Binder design against 7,8-dihydroneopterin aldolase

The target is 7,8-dihydroneopterin aldolase from Bacteroidales.

Target sequence: MKLMTSYILLQGLHFHARIGVGEQERIVGNEYVLDLRLGYPFAGAMESDNVVDTLNYAEVFNVVREVMNRPVRLLEAVAGSIVEELCGQFPKIESIDLKLVKLNPPMGADSDGAGVELHLINDKTKV

Starting minibinder sequence: MSYAEVREILERMRPFISPRYYESRLRSARRAESEGELEAVGAAFQEMLDVAEARGADALYAFVQ

The predicted pose of the binder on its target:
């Protein structure tokens, strides 16, 4: 039996964040939901039962929260900053699947959300 | 600016925005009250209402992107 990939999940993280091209949207803020699926080699923790041998999702959350607290214009930029910070601070992350959605967006449609999604592989983990 | 005044601005905005966006703005008003941000948030809502009343819903949505 061979473990191919293992993932740490942070699902349905809710934020109030000041993201928007319009200044008023940044002043008022909006509600966002972030889903993260992080490829991480936690096989050691499966045997050791020790948090130091895995990726601590509370630490991941603190990194994401810091990025989400920056007033910026574009969700694409926020998504980029999140993946950059996560890969930088947790080099053993092998992949990131990220979905970031603005809930109840200001548009002509009565919509549940509008957002961005990305999927990447952290090539640095091959070193 | 009081919470009641912010709520009144949102009620006047209601005909121009989707039900989900209206409810989202109500939650932002409650957050603004608890966080001491009613002046800034209320002023932003007033600017949004002014755009909507002068130029209509499509102009408002472009304004708040």
């Amino acid at each position: 039996m061979k473990l191919m990939t293992s993932y740490i999940l942070l699902q349905g993280l809710h934020f109030h964040a000041r993201i928007g091209v319009g200044e008023q949207e940044r002043i008022v803020g909006n509600e966002y939901v972030l889903d993260l699926r992080l490829g991480y080699p936690f096989a050691g923790a499966m045997e050791s039962d020790n948090v130091v041998d895995t990726l601590n999702y509370a630490e991941v959350f603190n990194v994401v929260r810091e990025v989400m607290n920056r007033p910026v214009r574009l969700l694409e930029a926020v998504a980029g900053s999140i993946v950059e910070e996560l890969c930088g601070q947790f080099p053993k992350i092998e992949s990131i699947d990220l979905k970031l959605v603005k809930l109840n967006p200001p548009m002509g449609a009565d919509s549940d959300g509008a957002g961005v999604e990305l999927h990447l592989i952290n090539d640095k983990t091959k070193v | 600016m009081s919470y009641a005044e912010v709520r009144e601005i949102l009620e006047r905005m209601r005909p121009f925005i989707s039900p989900r966006y209206y409810e989202s703005r109500l939650r932002s008003a409650r957050r603004a009250e608890s966080e001491g941000e009613l002046e800034a948030v209320g002023a932003a809502f007033q600017e949004m209402l002014d755009v909507a009343e002068a130029r209509g819903a499509d102009a408002l949505y472009a304004f708040v992107q």

All structures and binding effects described here are computed estimates that no experiment has tested.

The first variant makes the binder replacement P19E, and predicted affinity is maintained. P19, in helix 2, only grazes the target's D110, and glutamate finds no lasting partner. Binder S18 and R20 lose some contact with D110, while Q65 gains a hydrogen bond to the target's P106 backbone. The starting sequence remains the working design.

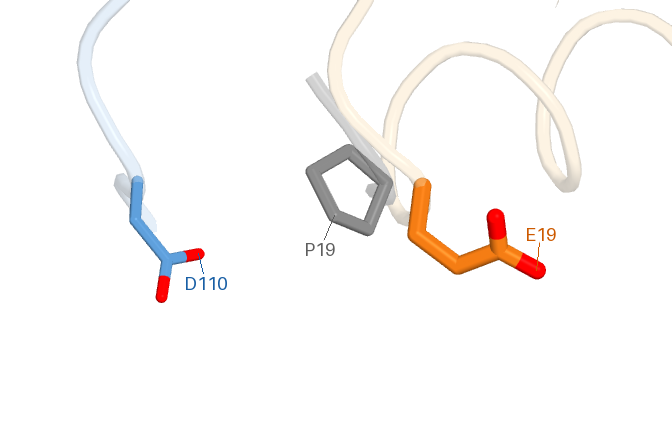
P19E beside the target's D110, with the old side chain in gray, the new one in orange and target residues in blue. Each close-up shows one of several predicted models, with close polar atoms joined by dashes; a bond that most other predictions lack is treated as absent in the text.

M48P is a predicted loss for binding. M48, in helix 3, rests against the target's Q24, which proline does not engage. Binder E47 and F63 also lose their contacts with Q24, so proline may be distorting the helix as well as removing a side chain.

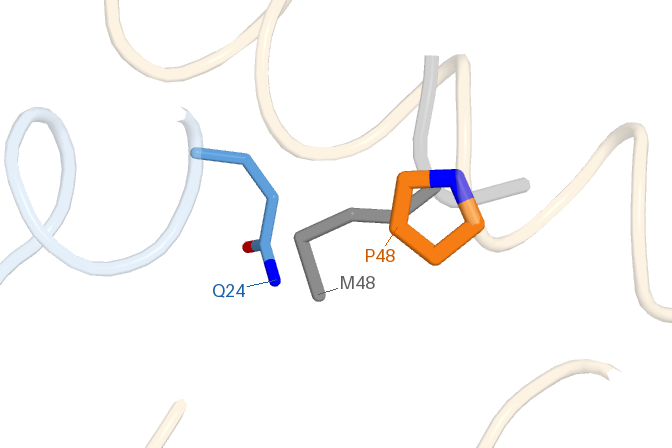
M48P with the target's Q24.

With R31E+E47Y, the complex is expected to form far less readily. Binder R31 and E47 hydrogen-bond to the target's H16 and Q24, respectively. The variant has no reliable modeled placement, so the effects of reversing a charge and adding a bulky ring cannot be separated.

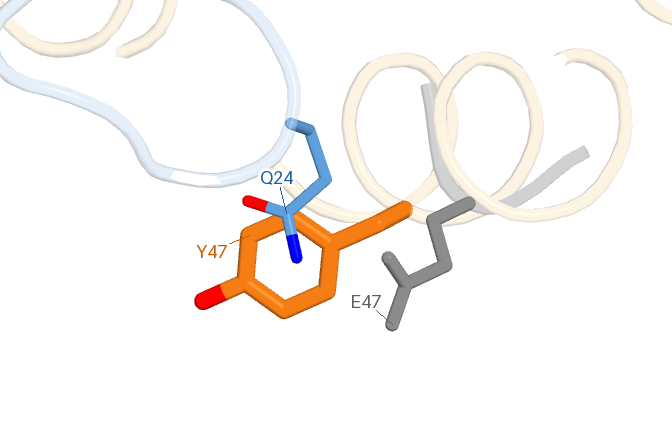
E47Y with the target's Q24.

According to the model, R25T+F63Y likely diminishes binding sharply. R25, in helix 2, hydrogen-bonds to the target's N30 and G29 backbone, while threonine holds no steady contact. Binder Y63 lies against the target's Q24 just as phenylalanine does. Position 25 is therefore the likelier cause, though this pair does not isolate it.

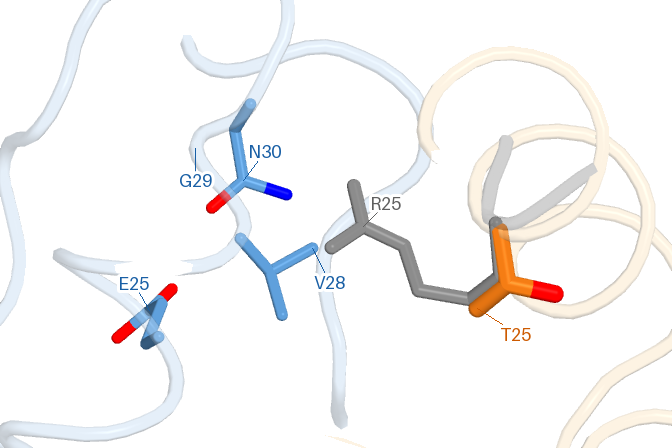
R25T with the target's E25, V28, G29 and N30.

S18M+A44L is predicted to be strongly affinity-reducing. The binder's loop residue S18 hydrogen-bonds to the target's D110, and A44, in helix 3, sits against the target's Q24 and I27. Methionine lacks the serine hydroxyl and leucine may crowd the alanine site, but the modeled complex is too uncertain to show either effect.

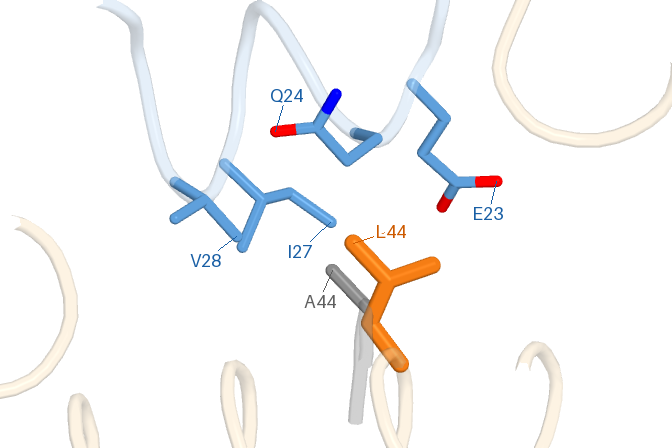
A44L with the target's E23, Q24, I27 and V28.

With R20T, predicted affinity worsens. R20, in helix 2, forms salt bridges with the target's D110 and D112. Threonine still touches the target's N104 and hydrogen-bonds to D110 and the S111 backbone, but it cannot form either bridge. Neutral hydrogen bonds seem a poor substitute for positive charge beside this acidic loop.

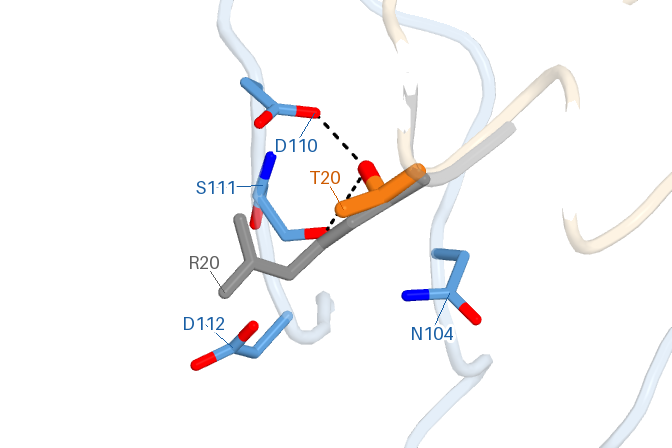
R20T with the target's N104, D110, S111 and D112.

Y61I is a large predicted loss for binding. Y61, in helix 4, covers the target's P106, M107 and G108 and hydrogen-bonds to the M107 backbone. The isoleucine variant cannot be placed with confidence, so contacts do not reveal the cause.

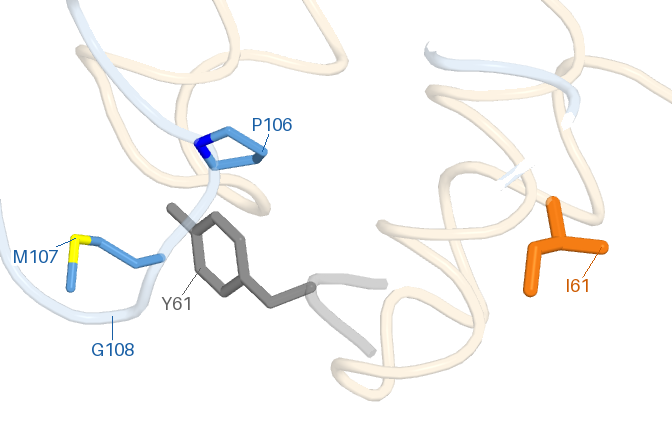
Y61I laid onto the earlier design's pose, with the target's P106, M107 and G108.

If the binder takes F63Q+V64W, the complex should form less readily in the model. Position 63 trades packing on the target's Q24 for a backbone hydrogen bond with G22. Tryptophan keeps valine's contact with the target's P106 and also reaches E25. However, binder Y21, E47 and Y61 lose hydrogen bonds to the target's E25, Q24 and M107, respectively, which may outweigh the additions.

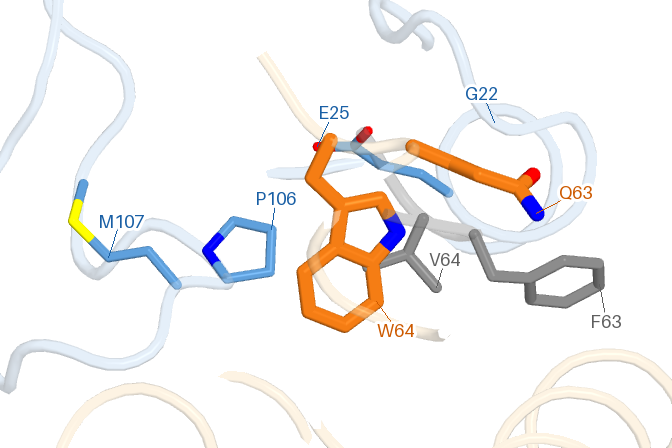
F63Q+V64W with the target's G22, E25, P106 and M107, the old binder laid onto the new pose.

The model indicates that R20K+E47V likely enhances binding. Lysine keeps the salt bridge to the target's D112 and the backbone hydrogen bond to D110, though the D110 salt bridge goes. Valine packs against the target's Q24 where glutamate made a hydrogen bond, and binder Q65 gains a hydrogen bond to the target's P106 backbone. Retained charge and compact packing may both contribute, but neither replacement is tested alone. Both enter the working design.

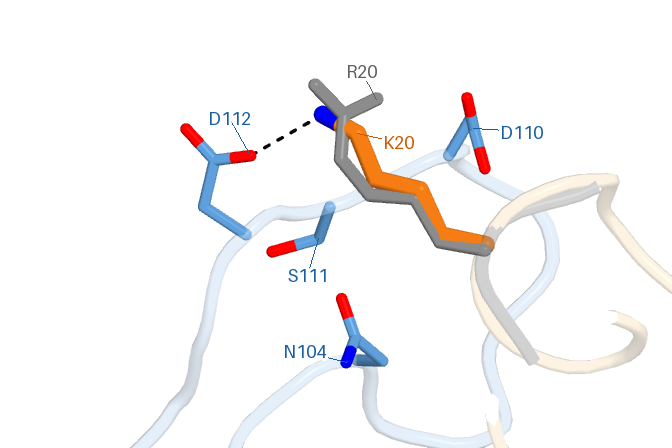
R20K with the target's N104, D110, S111 and D112.

Y61L is computed to be affinity-enhancing. Leucine keeps contact with the target's P106 and M107, giving up G108 and the hydrogen bond, while binder Y21 gains contact with the target's P105. The tyrosine ring and hydroxyl thus appear dispensable. The contrast with isoleucine, tried before K20 and V47 were present, suggests that shape matters: leucine branches farther from the backbone and suits a helix better. L61 joins the working design.

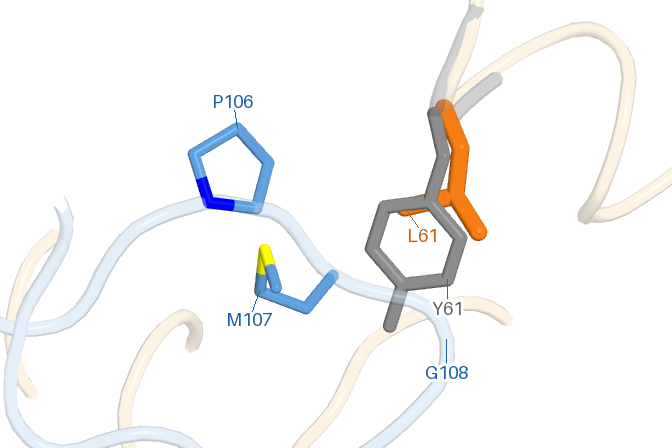
Y61L with the target's P106, M107 and G108.

For Y21M+A40W, predicted affinity falls steeply. Methionine preserves the packing of binder Y21 on the target's P105 and P106 but cannot supply its hydrogen bond to E25. Tryptophan, like the alanine it replaces, merely brushes the target's I27. Binder R25 also loses its bond to the target's G29 backbone. Lost polar contacts may explain the drop, although neither replacement can be singled out.

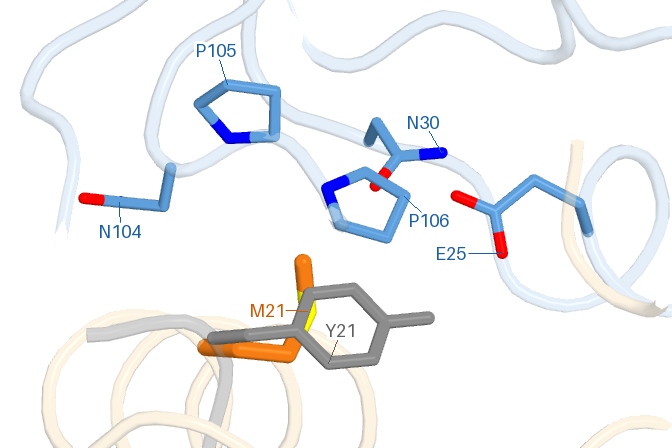
Y21M with the target's E25, N30, N104, P105 and P106.

E37R+A44K amounts to a large loss in modeled binding. E37, in helix 3, forms a salt bridge with the target's R18. Arginine puts a like charge there instead, though it hydrogen-bonds to the target's I27 backbone. Lysine retains alanine's contacts and adds a salt bridge to the target's E23, but binder V47 loses its packing on the target's Q24. Repulsion and crowding are both plausible costs.

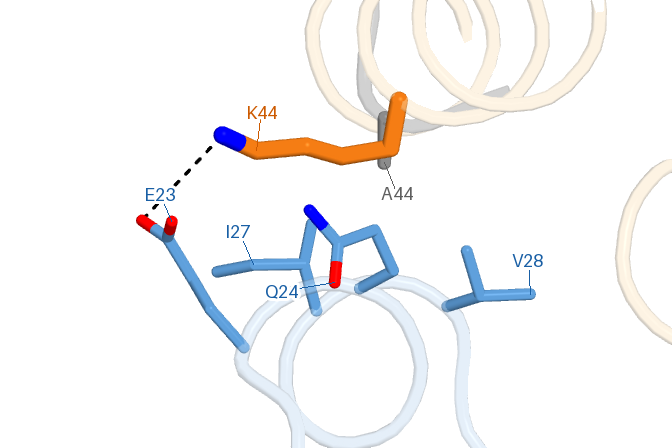
A44K with the target's E23, Q24, I27 and V28.

A binder carrying R25V+R31K is predicted to form the complex much less readily. Valine loses the hydrogen bonds to the target's G29 and N30, and lysine touches the target's H16 without arginine's hydrogen bond. Binder S28 gains bonds to the target's V28 and G29 backbone, apparently too little to compensate.

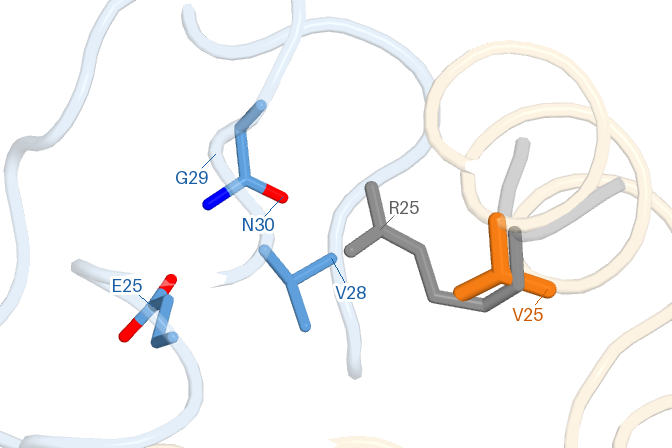
R25V with the target's E25, V28, G29 and N30.

By the model's estimate, V47T likely has no effect on binding. Threonine has nearly the shape of valine and lies against the target's Q24 in its place, suggesting that a compact side chain need not be wholly nonpolar here. The working design keeps V47.

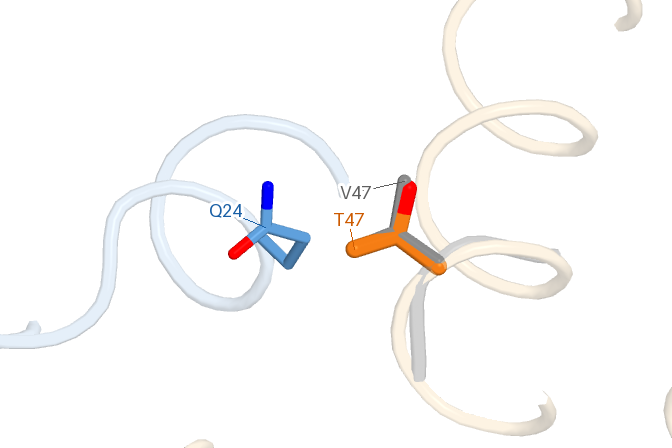
V47T with the target's Q24.

A44D+V47Y is modeled as strongly affinity-reducing. Both helix 3 positions contact the target's Q24, and A44 also meets I27. No dependable complex emerges for the variant. A charge in the alanine site or a ring in the valine site could each be disruptive, but this remains conjecture.

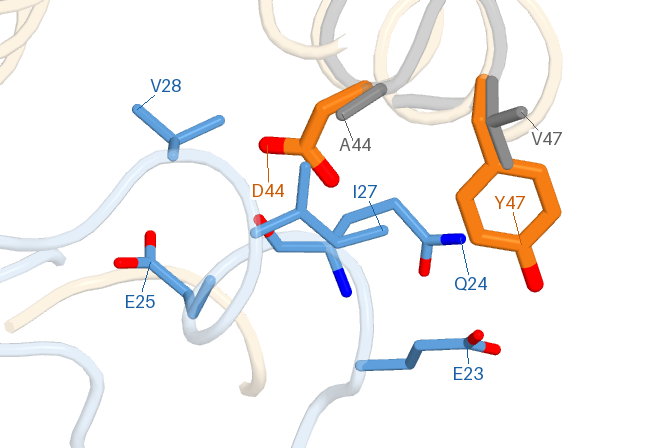
A44D+V47Y laid onto the earlier design's pose, with the target's E23, Q24, E25, I27 and V28.

With R25A, predicted affinity drops sharply. Alanine cannot make arginine's hydrogen bonds to the target's G29 and N30, and binder S18 shifts from the target's D110 to the backbone of P105 and P106. This single replacement isolates the importance of R25, whose long, hydrogen-bonding side chain seems to help hold the binder in position.

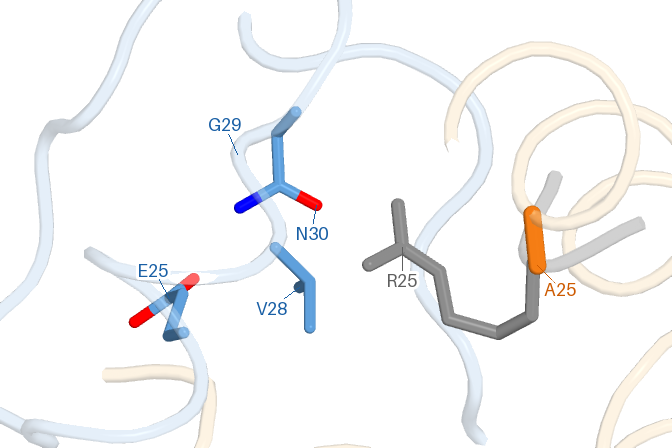
R25A with the target's E25, V28, G29 and N30.

S18L+R25L is a heavy predicted loss for binding. L18 touches the target's D110 without serine's hydrogen bond, and L25 only skims the target's V28. Binder K20 exchanges its backbone bond to D110 for a salt bridge, and Y21 loses its bond to the target's E25. Removing R25 could account for the result, so the cost of S18L is unresolved.

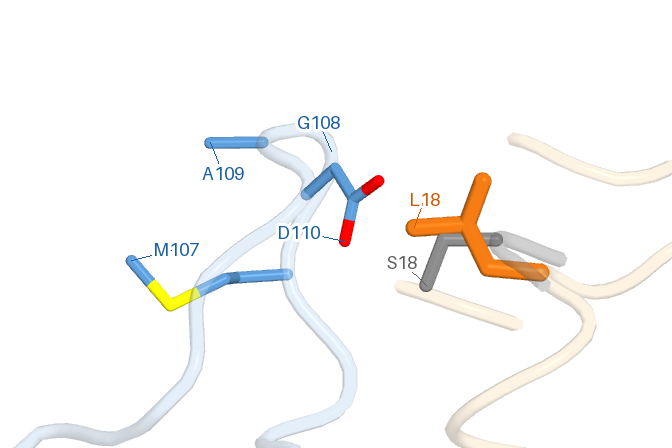
S18L with the target's M107, G108, A109 and D110.

The best design overall carries R20K+E47V+Y61L. It has a confidently modeled interface and is predicted to bind far better than the starting sequence.

Final sequence: MSYAEVREILERMRPFISPKYYESRLRSARRAESEGELEAVGAAFQVMLDVAEARGADALLAFVQ

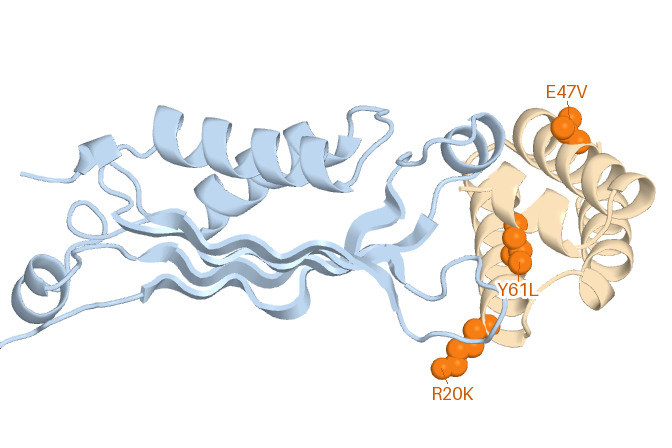
The final complex, with the target in pale blue, the binder in pale orange and the side chains that differ from the start as orange spheres.

The predictions favor a binder that keeps arginine at 25 for the target's G29 and N30, a positive side chain at 20 for D110 and D112, and leucine at 61 against P106 and M107. Facing the target's Q24, they favor valine or threonine at 47 and methionine over proline at 48. Binder position 19 tolerates glutamate.

Other preferences rest on paired replacements and are less certain. The predictions support keeping binder S18, Y21 and R31 as hydrogen-bond partners for the target's D110, E25 and H16. They also support an acid at 37 opposite the target's R18, a small residue at 44, and the packing of binder F63 and V64. They argue against short or nonpolar residues at 25, threonine at 20, proline at 48 and isoleucine at 61, and more tentatively against bulk or charge at 44, tyrosine at 47 and charge reversal at 31 or 37.